Student: The target is prefoldin subunit 2 from Fistulifera solaris: MASSSSASSPPPEAVQKFRQLLQQSQSLLQKIAELEMDRNEHKLVEDSLQPLDPQRKAYRLVGEMLVERTVQEVLPSIRTNRTHLDATIETLRERLETMQKEAEQIRQQYNLQVQ

The starting binder is a nanobody, numbered sequentially rather than by an antibody scheme: EVQLVESGGGLVQAGGSLRLSCAASGFTVSLNTMYWYRQAPGKEREWVAAISTGGSTNYADSVKGRFTISRDNSKNTVYLQMNSLKPEDTAVYYCNVYIMLLKTIALRYWGQGTQVTVSS

Backbone model:
């Protein structure tokens, strides 16, 4: 009976999409972890600079040269970068959640046995 | 916190020798380029010597052949061996480091300095 075998067999394109989603999810998890480390480093620096004298000298590396600035001059860019990292991480987490839900729907629909 | 503490200064006769020490805390000496500077009375602070993370050394022309910068990574300490001292070497000597906070931002730290006086 063709209906029982065709109904129980996952289409090749569904298996391919499932595996693609898993691979992309793993890549996205890796990227999120990298961005979280970068974001946390920015936050630690932000917190360490916040109590310093705003006129305390700080240096920006441009090429191989250290350019003299002040804490009040560098701190806003650090905060902005941390805020951008927060927003990017949130966006990627939302996409990861969507991909994981789609992968799980395909897994359940076709009873796939792979991770 | 980052701290640099110089010691070993004093009064010495011309032609004599001194060894300065810079004890560091709050960071690892071997992972940062370390500097010695000096400031004579009424003059601008000037660079004397540097030791890179890889151990390469550089010196100001006025001290080449007489001064040697070195480090002891197990003690987290930088040294300046000063030989054949001249009255012109009289100054407060400072240890200095730039500490990178992010890939493009650094803070500069100085020790309190140690006085070297060379008499004739």
């Amino acid at each position: 009976m063709a209906s029982s075998s065709s109904a129980s067999s996952p289409p090749p394109e569904a298996v391919q999409k499932f595996r693609q989603l898993l691979q992309q999810s793993q890549s996205l998890l890796q990227k999120i972890a990298e961005l979280e480390m970068d974001r946390n480093e920015h936050k630690l620096v932000e917190d360490s600079l916040q109590p310093l004298d705003p006129q305390r000298k700080a240096y920006r590396l441009v090429g191989e040269m250290l350019v003299e600035r002040t804490v009040q001059e560098v701190l806003p860019s650090i905060r902005t970068n941390r805020t951008h990292l927060d927003a990017t991480i949130e966006t990627l987490r939302e996409r990861l959640e969507t991909m994981q839900k789609e992968a799980e729907q395909i897994r359940q629909q076709y009873n796939l046995q792979v991770q | 916190e980052v701290q640099l503490v110089e010691s070993g200064g004093g009064l010495v006769q011309a032609g004599g020798s001194l060894r300065l020490s810079c004890a560091a805390s709050g960071f690892t000496v071997s992972l940062n380029t370390m500097y010695w500077y000096r400031q004579a009375p009424g003059k601008e602070r000037e660079w004397v010597a540097a030791i890179s993370t890889g151990g390469s050394t550089n010196y100001a022309d006025s001290v080449k052949g007489r001064f040697t910068i070195s480090r002891d990574n197990s003690k987290n300490t930088v040294y300046l061996q000063m030989n054949s001292l001249k009255p012109e070497d009289t100054a407060v000597y400072y240890c200095n480091v730039y500490i990178m906070l992010l890939k493009t931002i650094a803070l500069r730290y100085w020790g309190q300095g140690t006085q070297v006086t060379v008499s004739s």

Where do they meet?

Tutor: The target offers a strand from Lys57 to Leu61, with Leu66 alongside, loop residues Leu52 and Arg56, and helical surfaces spanning Glu41 to Leu49 and Val71 to Asn81. The binder uses CDR3, which holds positions 98 to 108 and pairs backbones with that strand. All structures and binding changes here are computed, not measured.

Student: The binder's Leu101 rests on the target's Val45 and Leu49. If Leu101Arg were the only difference from the start, would binding remain the same?

Tutor: No, it is predicted to fall sharply. Arginine keeps Val45 but loses Leu49, and its charge probably suits this greasy patch poorly.

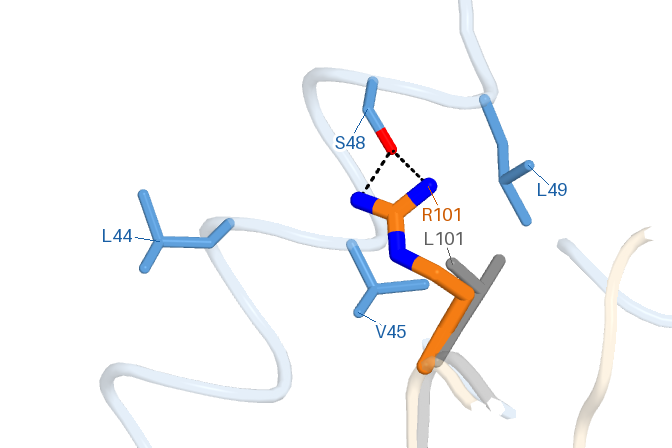
Leu101Arg near Val45 and Leu49, with the old side chain gray, the new one orange and target residues blue. These views use one predicted model apiece and draw its polar contacts as dashes; only those that persist from model to model count as bonds in the text.

Student: The binder's Thr104 makes a backbone hydrogen bond with the target's Leu61. Does Thr104Ile weaken binding?

Tutor: Yes, in the prediction it does. That bond survives, but isoleucine gains no partner, and the binder's Leu101 slips off Leu49.

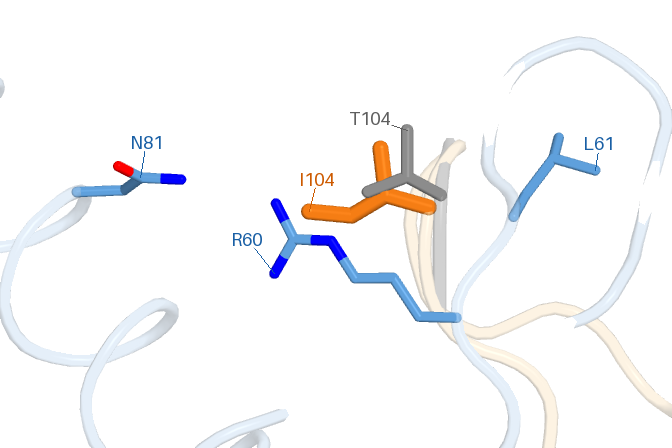
Thr104Ile near the target's Arg60, Leu61 and Asn81.

Student: The binder's Leu102 touches the target's Glu41, His42, Val45 and Ile78. Any binding penalty from Leu102Ile?

Tutor: Yes, a predicted penalty. Isoleucine loses His42 and Ile78, perhaps because branching nearer the backbone fits less well between the helices.

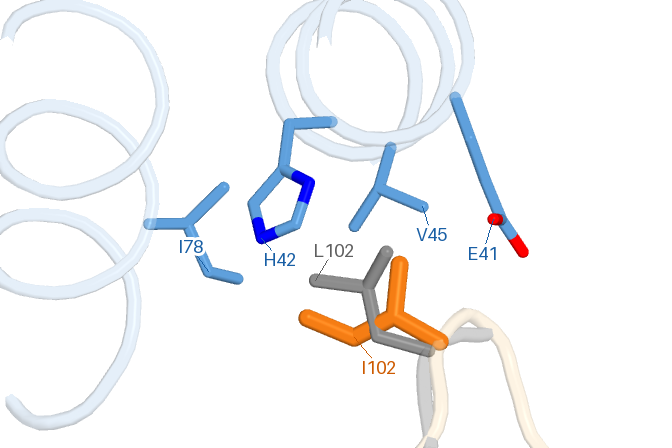
Leu102Ile near the target's Glu41, His42, Val45 and Ile78.

Student: The binder's Ala106 pairs its backbone with the target's Tyr59. Would binding stay the same with Ala106Gln?

Tutor: No, a large decrease is expected. The binder has no reliable placement, so contacts can't explain it. The longer side chain may crowd the paired strands.

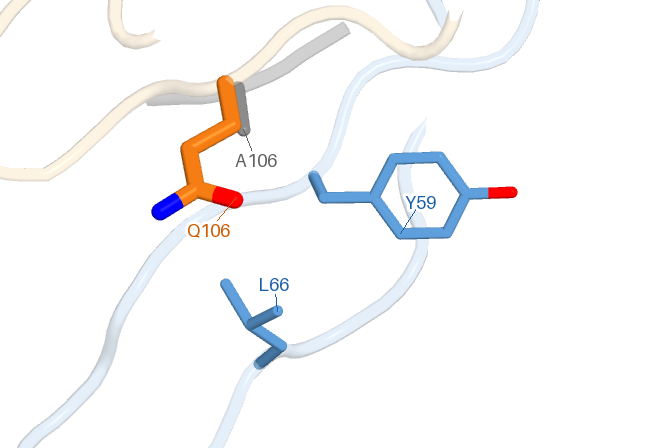
Ala106Gln near the target's Tyr59 and Leu66.

Student: Gly54, in CDR2, has no lasting contact with the target. Does Gly54Asp weaken binding?

Tutor: No, predicted binding looks unaffected. Aspartate also stays out of the interface, which is probably why.

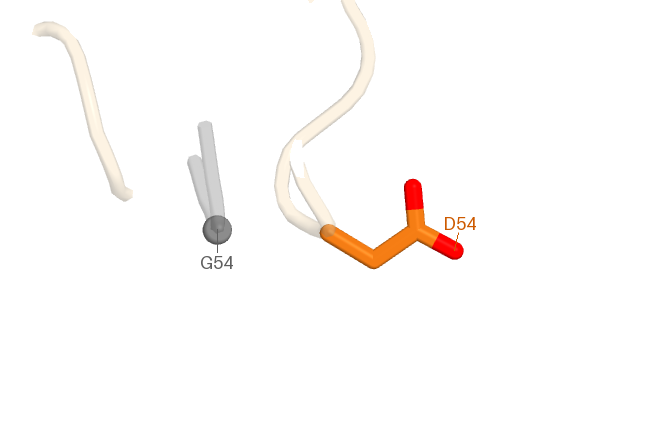
Gly54Asp, with no target residue close enough to draw.

Student: Back to Leu101, on the target's Val45 and Leu49. Any penalty from Leu101Glu?

Tutor: Yes, a heavy one is predicted. Like arginine, glutamate holds only Val45. Both charges fare badly, suggesting this patch prefers a nonpolar partner.

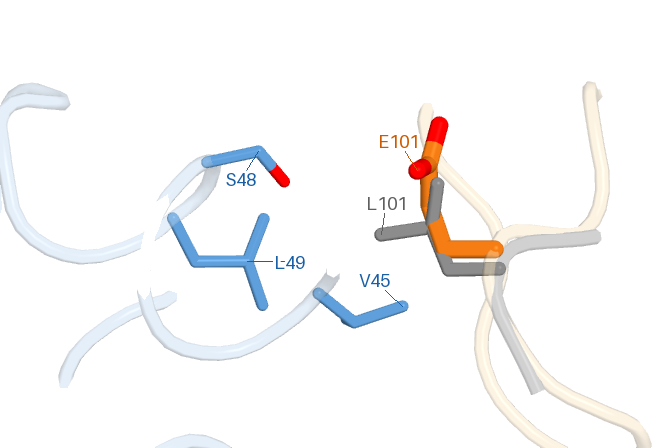
Leu101Glu near the target's Val45, Ser48 and Leu49.

Student: The binder's Leu107 sits against the target's Leu49 and Ala58. With Leu107Tyr alone, would binding remain the same?

Tutor: No, modelled binding drops steeply. Tyrosine additionally reaches Leu52, Arg56, Lys57 and Val71, while the binder's Arg108 loses a backbone hydrogen bond to Arg56. The wider contact doesn't explain the drop, though burying an unpaired hydroxyl could be costly.

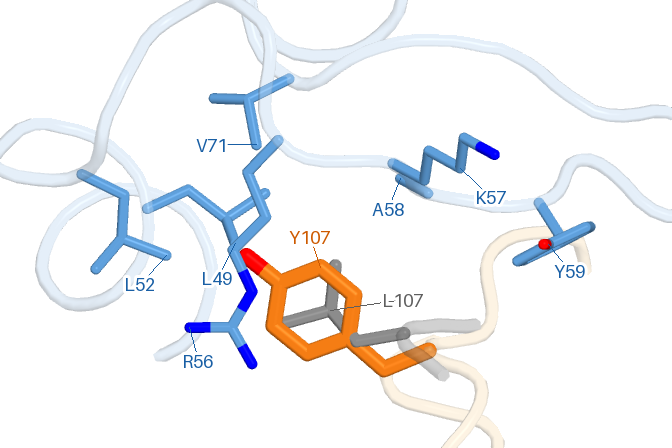
Leu107Tyr near the target's Leu49, Leu52, Arg56, Ala58 and Val71.

Student: Leu102 spans the target's Glu41, His42, Val45 and Ile78. Does Leu102Ala weaken binding?

Tutor: No, the prediction is about level. Alanine retains only Glu41, but the binder's Lys103 gains a backbone hydrogen bond to Glu41 and Leu107 reaches the target's Leu52. Those adjustments may offset the lost packing.

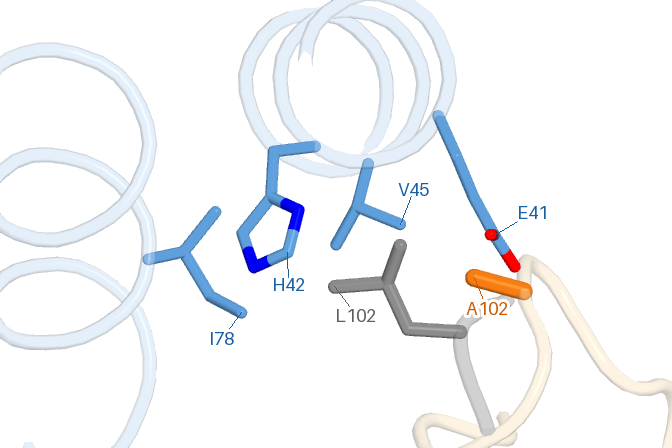
Leu102Ala near the target's Glu41, His42, Val45 and Ile78.

Student: Any penalty from Leu107Ile, where leucine meets the target's Leu49 and Ala58?

Tutor: Yes, the model shows one. Isoleucine touches the same residues, so the contacts leave it unexplained.

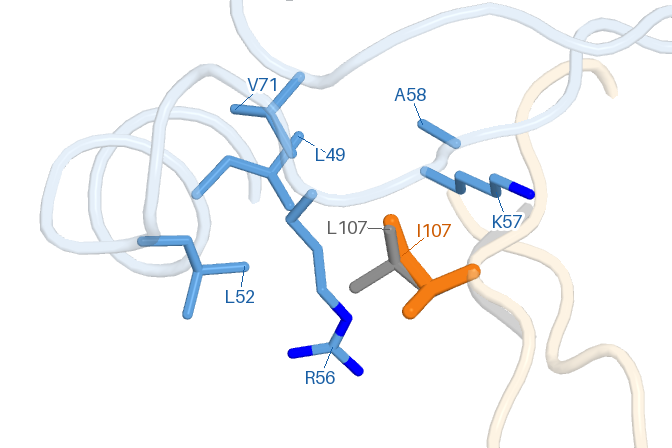
Leu107Ile near the target's Leu49, Leu52 and Ala58.

Student: The binder's Arg108 lies against the target's Tyr59 and has that bond to Arg56. Would Arg108Met leave binding unchanged?

Tutor: No, it is expected to decrease. Methionine keeps Tyr59 but loses the bond. That loss may matter, or arginine may simply sit better against the aromatic ring.

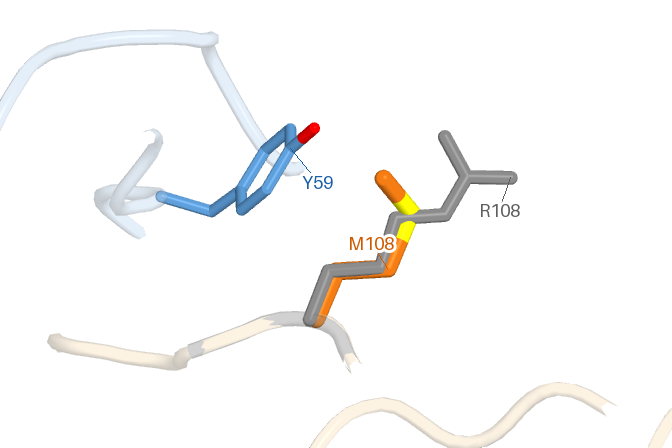
Arg108Met beside the target's Tyr59.

Student: The binder's Tyr98 covers the target's Tyr59 and Leu66. Does Tyr98Met weaken binding?

Tutor: No, computed binding is much the same. Methionine covers both, although the binder's Leu101 leaves Leu49 and Arg108 leaves Tyr59. A ring seems optional here. The start remains the running best.

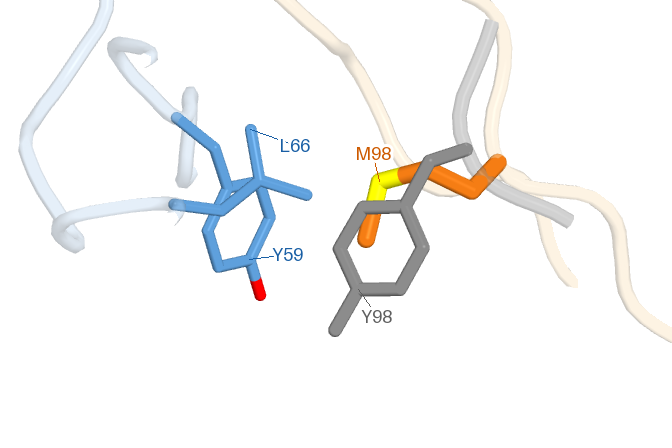
Tyr98Met near the target's Tyr59 and Leu66.

Student: Thr104 has just its backbone bond to the target's Leu61. Any penalty from Thr104Asp?

Tutor: None; it's a predicted bonus. Aspartate preserves that bond and adds a salt bridge with the target's Arg60, the likely source of the gain. This variant becomes the running best.

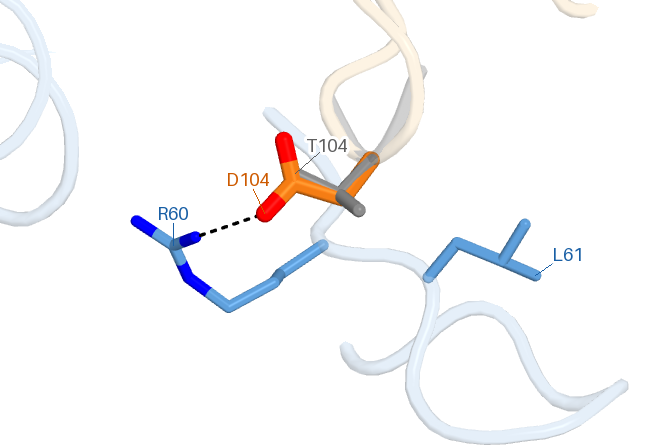
Thr104Asp near the target's Arg60 and Leu61.

Student: The binder's Ile105 nestles against the target's Arg60 and Val74. If Ile105Arg were the only difference from the running best, would binding remain the same?

Tutor: No, it is predicted to decrease greatly, and no dependable bound arrangement emerges. Plausibly, a positive charge is unwelcome between a valine and another arginine.

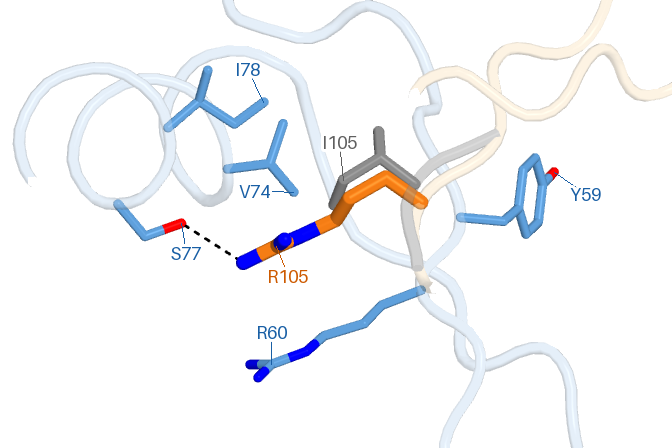
Ile105Arg near the target's Arg60, Val74 and Ile78.

Student: Asp104 now bridges to the target's Arg60 and bonds with Leu61's backbone. Does Asp104Tyr weaken binding?

Tutor: No, it strengthens predicted binding. The salt bridge goes and the backbone bond stays. Tyrosine packs against the target's His42 and hydrogen-bonds to both His42 and Asn81, while the binder's Ile105 gains Ile78. Reaching across to the helices apparently outweighs the charge pair, and Tyr104 is carried forward.

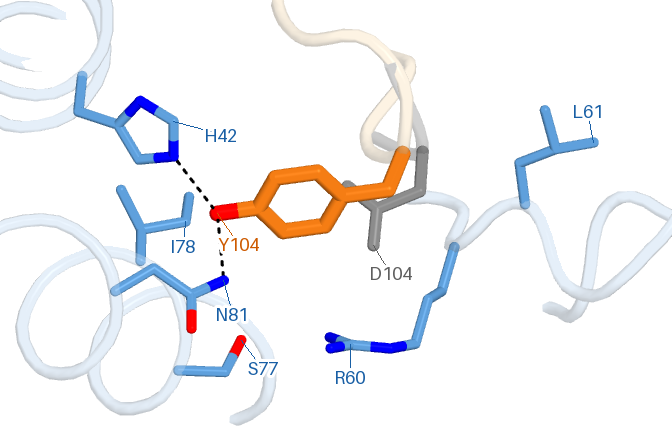
Asp104Tyr near the target's His42, Arg60, Leu61 and Asn81.

Student: With Tyr104 engaging the target's His42, Asn81 and Leu61, is there any penalty from Tyr104Arg?

Tutor: Yes, a large one in the prediction. Only the backbone bond to Leu61 remains. Arginine forfeits the ring's interactions and may be repelled by Arg60, which aspartate pairs with.

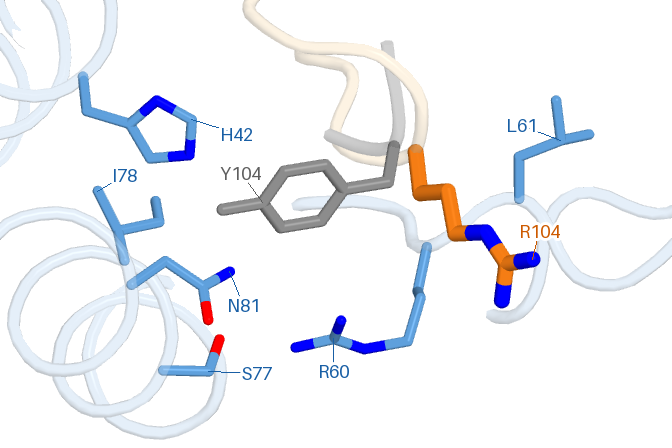
Tyr104Arg near the target's His42, Arg60 and Asn81.

Student: Ala106 still pairs with the target's Tyr59. Would binding hold steady with Ala106Pro?

Tutor: No, it is expected to plunge, and the model finds no convincing complex. Proline lacks a backbone NH, so it probably disrupts the strand pairing.

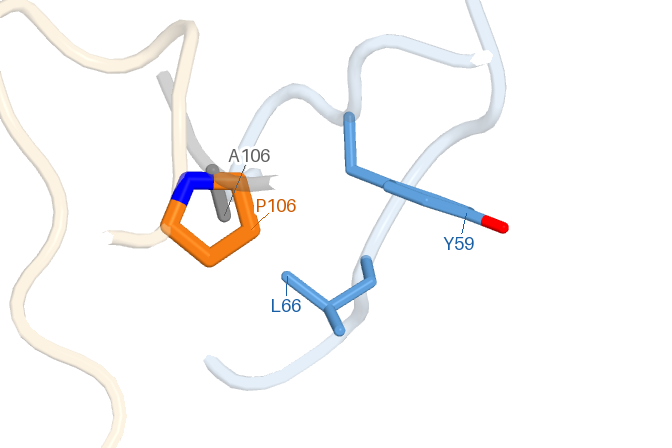
Ala106Pro near the target's Tyr59 and Leu66.

Student: Does Ala106Ile, at that same pairing with Tyr59, weaken binding?

Tutor: Yes, predicted binding is far weaker. Isoleucine keeps the bond and touches the target's Tyr59 and Leu66, but the binder's Tyr98 loses Leu66, Arg108 loses Tyr59 and Leu101 loses Leu49. The bulk seems to displace neighbours, consistent with glutamine's result.

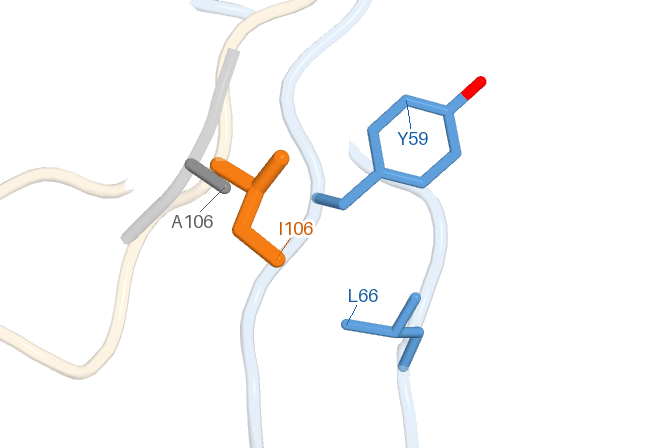
Ala106Ile near the target's Tyr59 and Leu66.

Student: Leu102 still meets the target's Glu41, His42, Val45 and Ile78. Any penalty from Leu102Ala, now with Tyr104 present?

Tutor: Yes, a large predicted penalty this time. Again alanine keeps only Glu41, and Lys103 bonds to it. The binder's Leu101 shifts from Val45 to Ser48, Ile105 picks up Val45, and Tyr104 loses its bond to Asn81. Leucine may help position the tyrosine, which would explain why it is dispensable alongside Thr104.

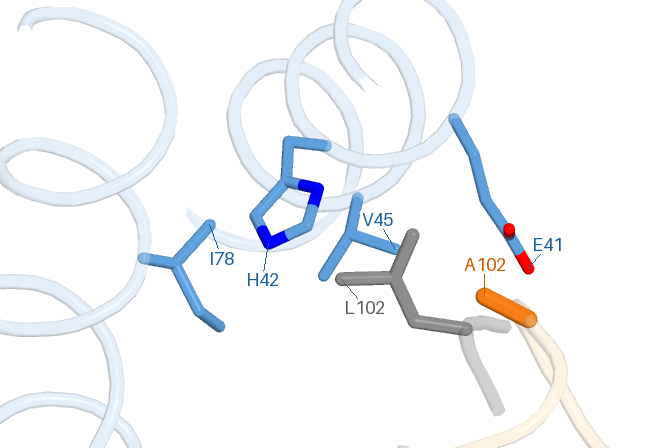
Leu102Ala near the target's Glu41, His42, Val45 and Ile78.

Student: Leu107 rests on the target's Leu49 and Ala58. If Leu107Phe were the only difference from the running best, would binding remain the same?

Tutor: No, it is predicted to increase, so phenylalanine stays. The ring adds the target's Leu52, Arg56 and Val71, probably filling a mostly nonpolar hollow. That seems to outweigh the binder's Met100 leaving Leu61, Leu101 leaving Leu49, and Arg108 losing its Arg56 bond. Tyrosine reaches similar residues and loses that bond too, which casts suspicion on its hydroxyl. However, that variant also has Thr104, so the comparison isn't clean.

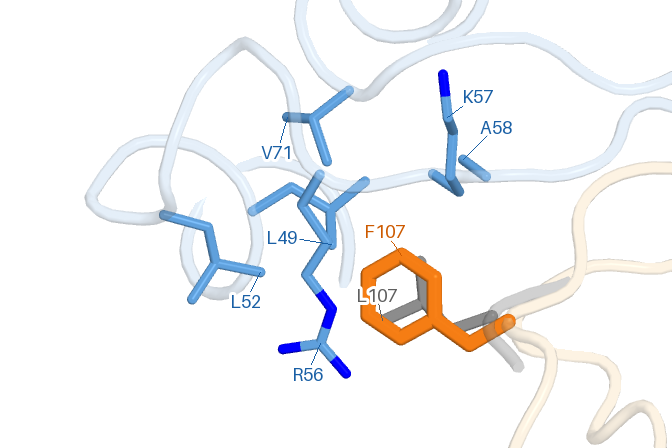
Leu107Phe near the target's Leu49, Leu52, Arg56, Ala58 and Val71.

Student: Which design is best overall?

Tutor: Thr104Tyr/Leu107Phe, with a confidently modelled interface and far better predicted binding than the start: EVQLVESGGGLVQAGGSLRLSCAASGFTVSLNTMYWYRQAPGKEREWVAAISTGGSTNYADSVKGRFTISRDNSKNTVYLQMNSLKPEDTAVYYCNVYIMLLKYIAFRYWGQGTQVTVSS

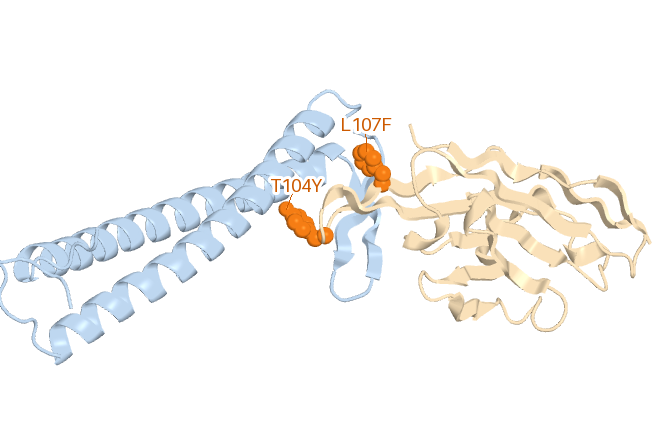
The final complex, with the target pale blue, the binder pale orange and side chains that differ from the start as orange spheres.

Student: So what does this target want from a binder?

Tutor: The predictions favor a CDR3 whose backbone at 104 and 106 pairs with the target's Leu61 and Tyr59, with small alanine at 106. At 104 they favor tyrosine reaching His42 and Asn81, with aspartate facing Arg60 as second choice. Nonpolar side chains carry most of the rest: leucine at 101 on Val45, leucine at 102 between the helices, isoleucine at 105 by Val74 and Ile78, and phenylalanine at 107 among Leu49, Leu52, Ala58 and Val71. Against Tyr59, arginine beats methionine at 108, while 98 accepts tyrosine or methionine.

They disfavor either charge at 101, arginine at 104 or 105, bulk or proline at 106, isoleucine at 102, 104 or 107, tyrosine at 107 at least alongside Thr104, and trimming 102 to alanine once Tyr104 is in place.